Reshaping a minibinder against a nucleotidyl transferase domain

Target sequence: MVSLLPGEPSGHQNGSMTSTTASKPIEPRLAGMVAGIRQLIPAADVRLFGSRARGDGRADSDVDLLITVPDAWLAQRDRFGLLADLWGAVAQPDLSVDLVLHSSSEVARRAKEPGSLVYEAMREGVLLDGQA

Starting binder, 75 residues: MKRLKELYEEFKKEIEEKIDDPELLRLLLRMARMNYINLAEYLEDRGIEDDEEIDRVWDEAMKPARRIIKEWLSQ

The target is a polymerase nucleotidyl transferase domain-containing protein from Synechococcales. Its site combines a hydrophobic helical face (Phe80, Leu83, Trp87), a strand running from Asp98 to His102, and charged groups including Arg109 and Arg110. The binder engages it mainly through its second helix. All structures and binding outcomes here are computed, not measured.

Each variant is built on the best design so far, the incumbent, and compared with it. Changes are always in the binder. Apart from the target's Asp62, residues numbered up to 75 are the binder's, and higher numbers are the target's.

1. Does p.Leu39Arg enhance binding? No, predicted binding falls. Leu39 rests against the target's Phe80, and with arginine there the complex cannot be modelled reliably. A charge is probably a poor substitute for a hydrocarbon side chain beside that ring.

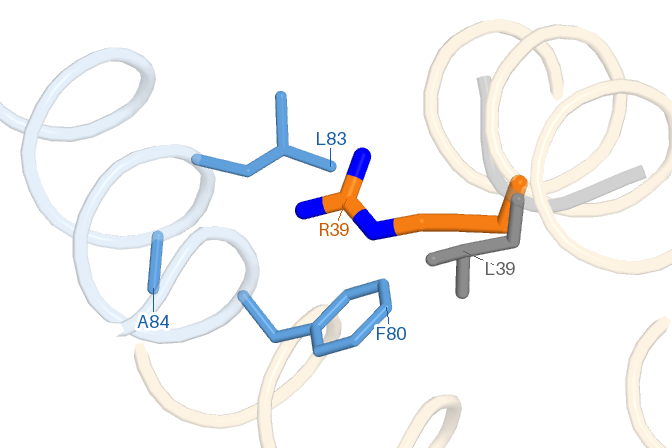
The p.Leu39Arg variant laid onto the earlier pose near Phe80, with the old side chain gray, the new one orange and target residues blue. Only one of the repeated predictions is pictured each time, with dashes for its possible hydrogen bonds; some don't hold up in repeat predictions, and the text doesn't count them.

2. Might p.Arg30Ala, p.Ile37Thr and p.Glu60Gln together bind more poorly? Yes, poorer binding is expected. Arg30 forms salt bridges with the target's Asp62 and Asp98, Ile37 touches Leu117, and Glu60, in the third helix, has no stable partner. The variant finds no convincing pose, and no single change can be blamed.

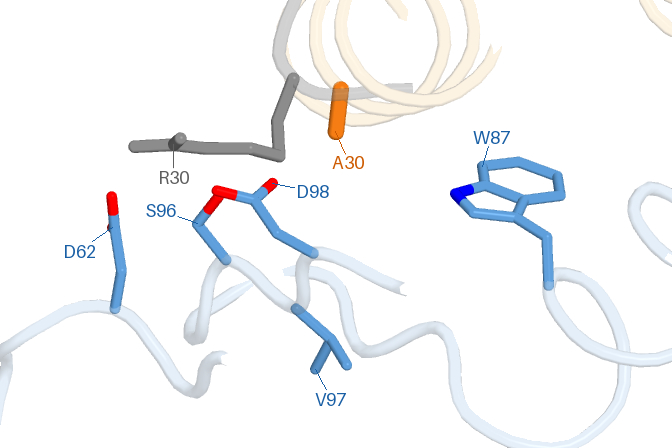
The p.Arg30Ala change near the target's Asp62, Trp87 and Asp98.

3. Does p.Met34His compromise binding? Yes, the prediction is worse, with no dependable binding arrangement. Met34 lies against the target's Trp87 and Asp98, where a flexible, nonpolar chain plausibly fits better than a rigid, polar ring.

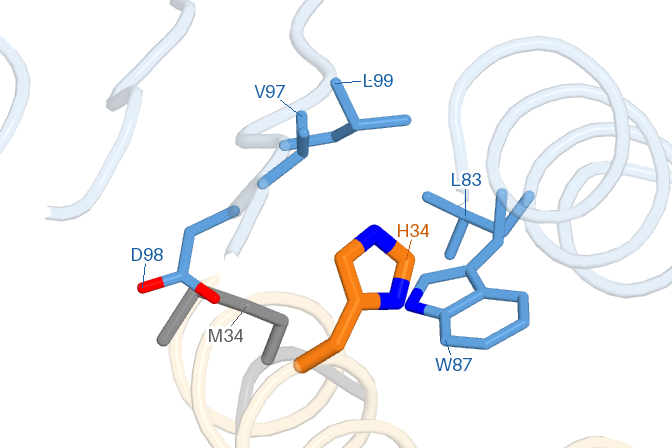
The p.Met34His change among the target's Leu83, Trp87 and Asp98.

4. Does p.Asp45Tyr strengthen binding? No, modelled binding weakens and the binder's placement becomes uncertain. Asp45 sits near the target's like-charged Glu106 but pairs with both Arg109 and Arg110. Those attractions, which neutral tyrosine cannot reproduce, may outweigh the repulsion.

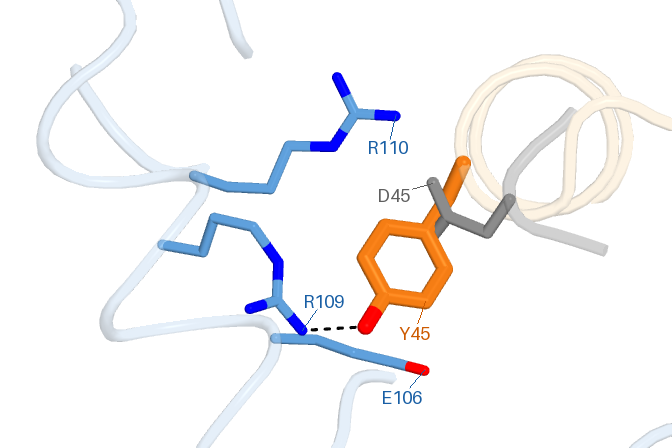
The p.Asp45Tyr change beside the target's Glu106, Arg109 and Arg110.

5. Might p.Tyr42Ile bind more poorly? No, it is predicted to bind far better, and it becomes the incumbent. Tyr42 contacts the target's Arg79 and Phe80, while isoleucine keeps only Arg79. The binder shifts: Arg30 gains a hydrogen bond to the Val97 backbone and Ile37 reaches Asp98, although Arg30 loses Asp62, Met31 loses Trp87 and Glu41 loses His102. The smaller side chain may let the helix seat more comfortably.

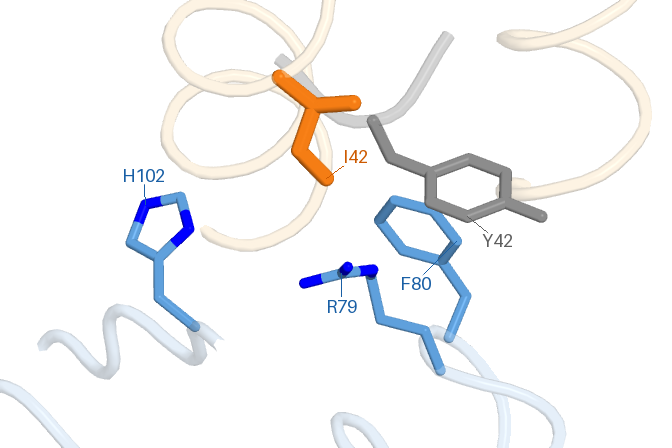
The p.Tyr42Ile change near the target's Arg79 and Phe80.

6. Do p.Arg30Gly, p.Ile37Arg and p.Ile42Tyr together compromise binding? Yes, severely in the prediction. Gly30 gives up the target's Trp87, Val97 and Asp98, while Arg37 forms its own salt bridge to Asp98. Tyr42 returns to Phe80, and Glu41 trades Ser116 and Leu117 for His102. Undoing the previous gain is a likely contributor, though the changes are not separated here.

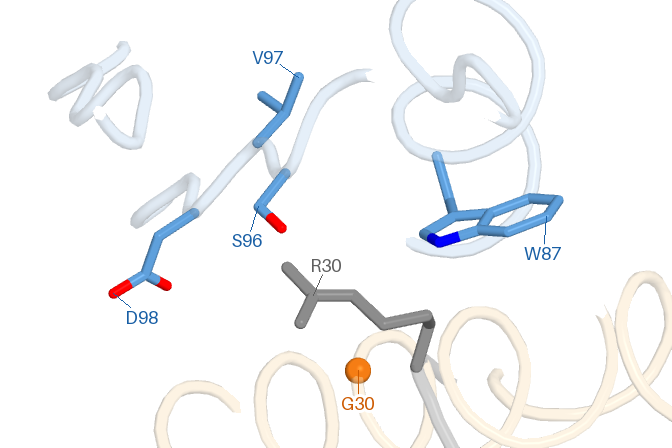
The p.Arg30Gly change near the target's Trp87, Val97 and Asp98.

7. Does p.Met31Phe enhance binding? No, predicted binding drops sharply. Met31 only grazes the target's Ala84, and phenylalanine leaves no credible docked structure. The space beside Ala84 and Trp87 may not suit a rigid ring.

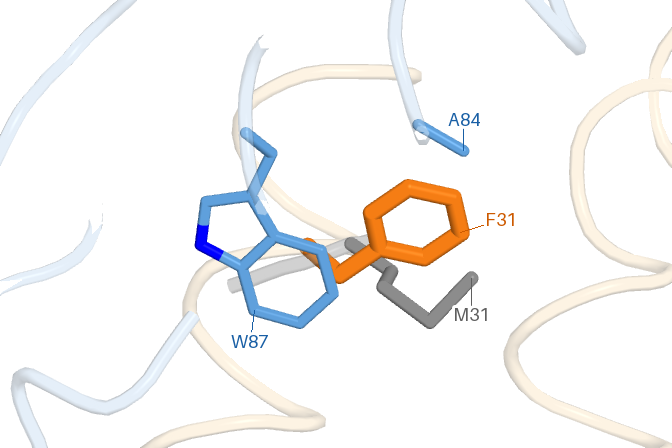
The p.Met31Phe change beside the target's Ala84 and Trp87.

8. Might p.Arg26Leu bind more poorly? Yes, weaker binding is expected. Arg26 lies on Pro93 in a target loop and hydrogen-bonds to the Gln92 backbone. Leucine just brushes Pro93 and has no side-chain donor, which probably loosens this end of the helix.

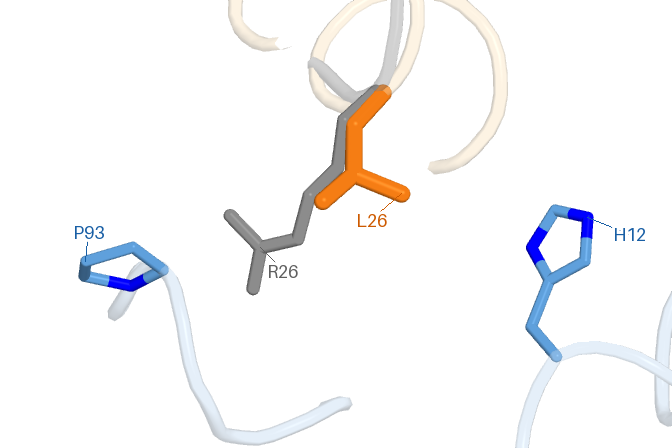
The p.Arg26Leu change near the target's Pro93, with the old binder laid onto the new pose.

9. Does p.Glu41Tyr compromise binding? Yes, the computed loss is large. Glu41 makes a salt bridge with the target's Arg110, touches Ser116 and hydrogen-bonds to the Leu117 backbone. Tyrosine instead lies against Val100, His102 and Arg110, packing that apparently cannot replace the carboxylate's polar interactions.

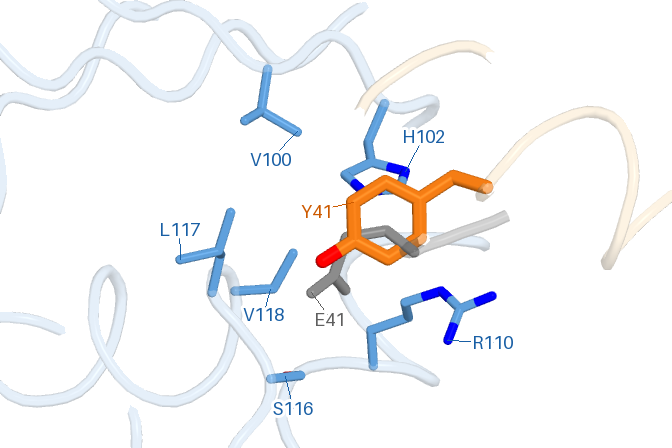
The p.Glu41Tyr change among the target's His102, Arg110 and Leu117.

10. Does p.Arg30Gly alone enhance binding? Yes, predicted binding improves, and the change is kept. Arginine's salt bridge to the target's Asp98 and hydrogen bond to Val97 disappear, leaving only a light touch on Trp87. The contacts do not explain the gain, but it suggests that variant 6 suffered from its other changes.

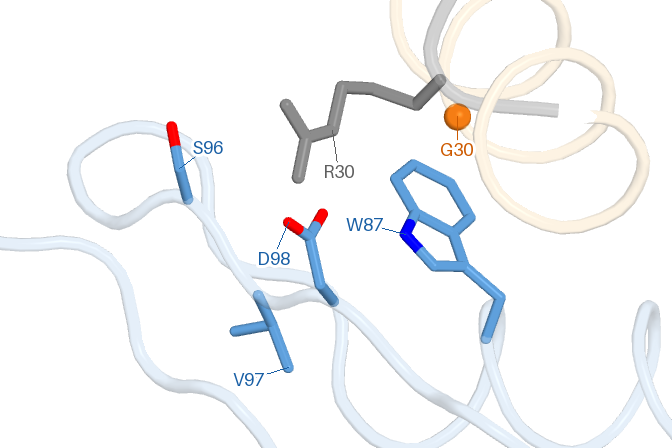
The p.Arg30Gly change beside the target's Trp87, Val97 and Asp98.

11. Might p.Met31Leu, p.Ile42Val and p.Glu44Asp together bind more poorly? No, the model favors them, and all three carry forward. Leu31 packs against the target's Trp87, which methionine merely skims. Val42 retains Arg79, and Asp44 retains the salt bridge to Arg110. Further along the helix, Glu23 gains Pro93 and Leu27 gains Ala91. Closer hydrophobic packing may help, but the credit cannot yet be divided.

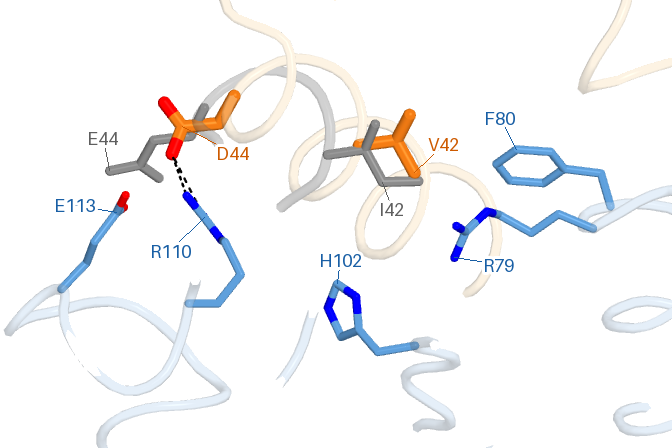
The p.Glu44Asp and p.Ile42Val changes near the target's Arg110, Arg79 and Phe80.

12. Do p.Leu31Phe, p.Ile37Arg and p.Glu41Tyr together compromise binding? Yes, they are predicted to weaken it. Phe31 adds the target's Ala84, and Arg37 forms a salt bridge with Asp98. However, Tyr41 forfeits the His102 hydrogen bond and Arg110 salt bridge, while Leu27 and Leu28 lose their links to Trp87. The new contacts seem insufficient compensation.

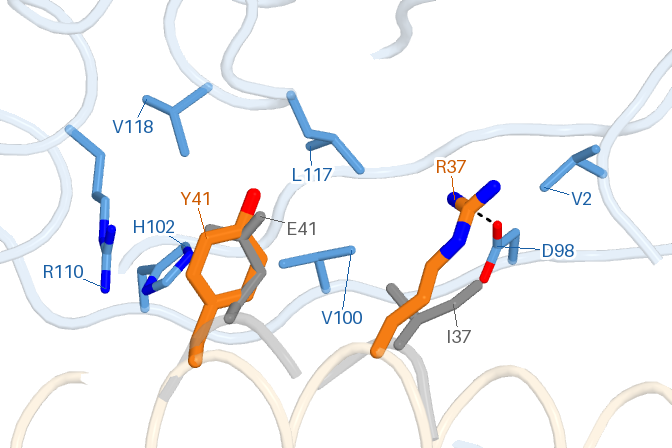
The p.Glu41Tyr and p.Ile37Arg changes near the target's Asp98, His102 and Arg110.

13. Does p.Leu31Phe alone enhance binding? No, modelled binding is far worse. The ring touches the target's Ala84 as well as Trp87, but Leu27 loses its backbone hydrogen bond to Trp87 and Leu28 loses its packing there. Phenylalanine probably props its neighbors away. The penalty exceeds that of variant 12, so these effects do not simply add.

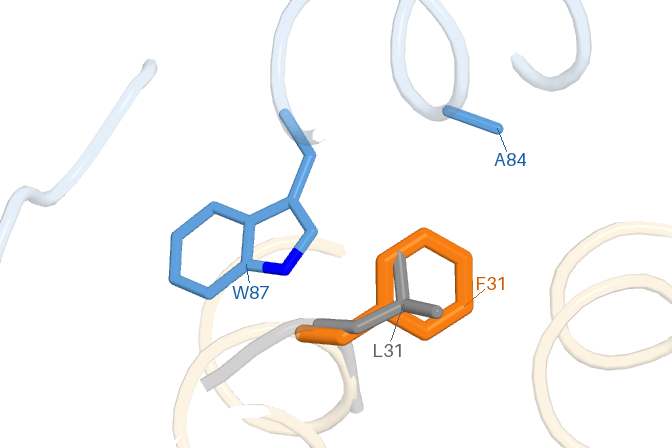
The p.Leu31Phe change against the target's Ala84 and Trp87.

14. Might p.Glu41Gln, p.Ala61Trp and p.Pro64Asn together bind more poorly? Yes, much poorer binding is expected. Gln41 still hydrogen-bonds to the target's His102 but loses the Arg110 salt bridge. In the third helix, Trp61 spreads from Phe80 onto Leu83 and Ala84, while Asn64 keeps proline's contacts. The pose moves, and Asn38 leaves Phe80. Lost charge or added bulk could be responsible.

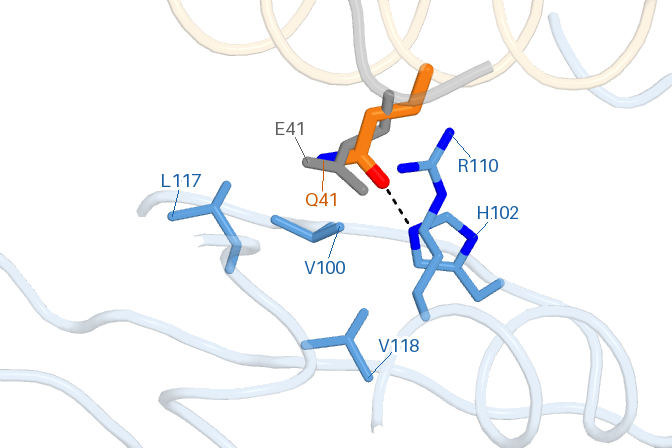
The p.Glu41Gln change near the target's His102, Arg110 and Leu117.

15. Do p.Leu28Val, p.Leu31Asn and p.Ala61Ser together compromise binding? Yes, heavily in the model. The shorter Val28 no longer holds the target's Trp87, and Ile68 also loses it. Asn31 and Ser61 still touch Trp87 and Phe80, respectively, but now with polar side chains. Together they probably erode the hydrophobic cover over these rings.

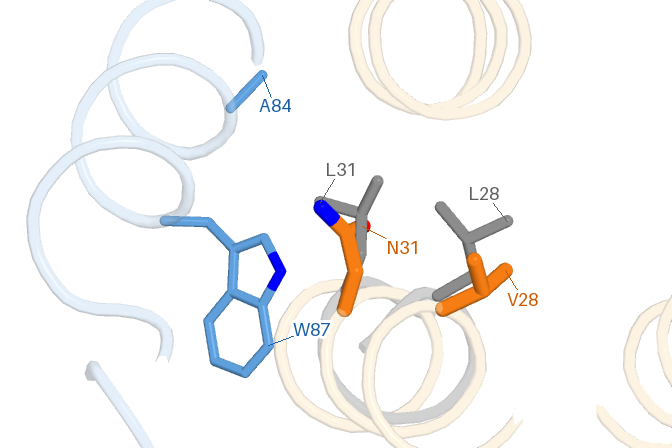
The p.Leu31Asn and p.Leu28Val changes near the target's Ala84 and Trp87.

16. Does p.Asp44Glu enhance binding? No, predicted binding is about the same, so Asp44 stays. Either acid packs against the target's Arg110 and forms a salt bridge. This points to Leu31, Val42 or both as the source of variant 11's gain.

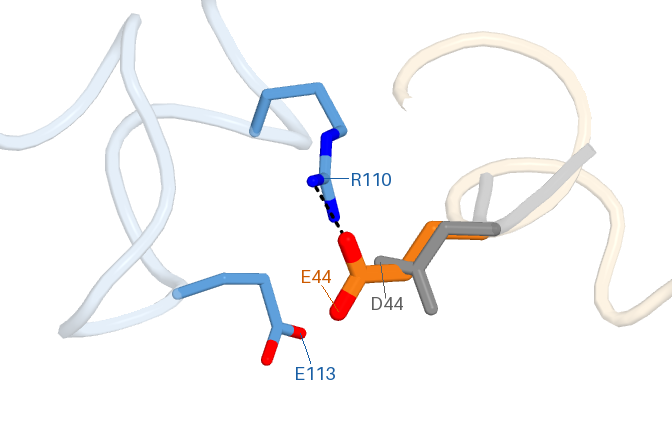
The p.Asp44Glu change beside the target's Arg110 and Glu113.

17. Might p.Arg26Asn, p.Glu41Leu and p.Ala61Leu together bind more poorly? Yes, far weaker binding is predicted. Asn26 keeps the hydrogen bond to the target's Pro93 backbone and adds one to Ser96, and Leu61 stays on Phe80. Leu41 loses the His102 hydrogen bond and Arg110 salt bridge, and Leu28 slips off Trp87. Removing the acid is again a suspect, though not isolated.

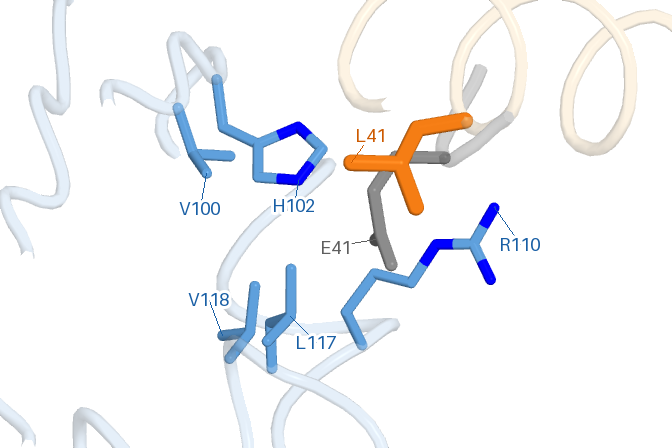
The p.Glu41Leu change among the target's His102, Arg110 and Leu117.

18. Does p.Glu23Asp compromise binding? No, it roughly matches the incumbent in the prediction and is not adopted. The pose shifts, but both acids touch the target's Pro93, suggesting that length matters little at this edge.

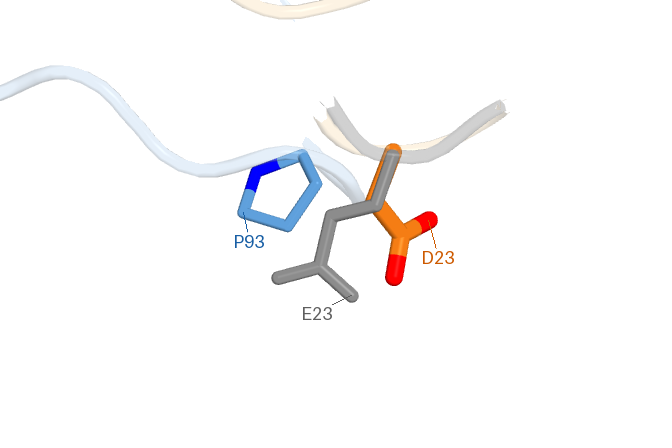
The p.Glu23Asp change near the target's Pro93, with the old binder laid onto the new pose.

The best design is variant 11, carrying p.Arg30Gly, p.Met31Leu, p.Tyr42Val and p.Glu44Asp relative to the start. Its interface is confidently modelled, and it is predicted to bind far better than the starting binder.

Final sequence: MKRLKELYEEFKKEIEEKIDDPELLRLLLGLARMNYINLAEVLDDRGIEDDEEIDRVWDEAMKPARRIIKEWLSQ

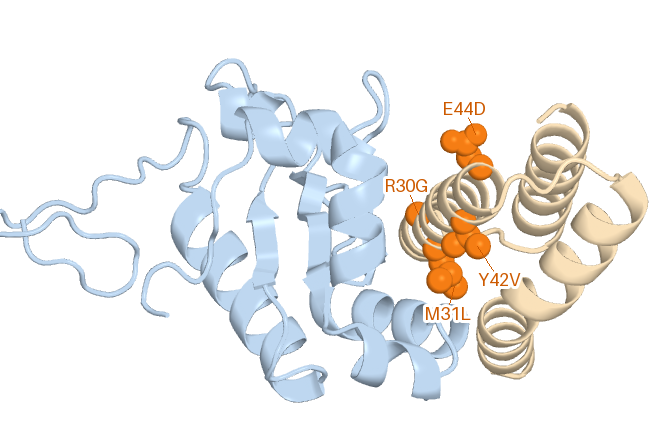
The final complex, target pale blue and binder pale orange, with side chains that differ from the start as orange spheres.

The predictions favor nonpolar, nonaromatic side chains over the target's hydrophobic face: Leu28, Leu31, Met34 and Ile68 on Trp87, and Leu39 and Ala61 on Phe80. They prefer isoleucine or valine to tyrosine at binder position 42, and glycine to arginine at 30 once 42 is trimmed.

Around that core, they favor Glu41 facing the target's His102 and Arg110, Asp45 facing Arg109, and a hydrogen-bond donor at 26 for the Pro93 loop. Either acid serves at 44. Asn38 bonds to the Leu99 and Leu101 backbone, and Arg33 pairs with Asp62 and Asp98, though neither was varied. The modelled results argue against phenylalanine at 31, histidine at 34, arginine at 39, and removing the negative charge at 41 or 45, even when a replacement brings new contacts.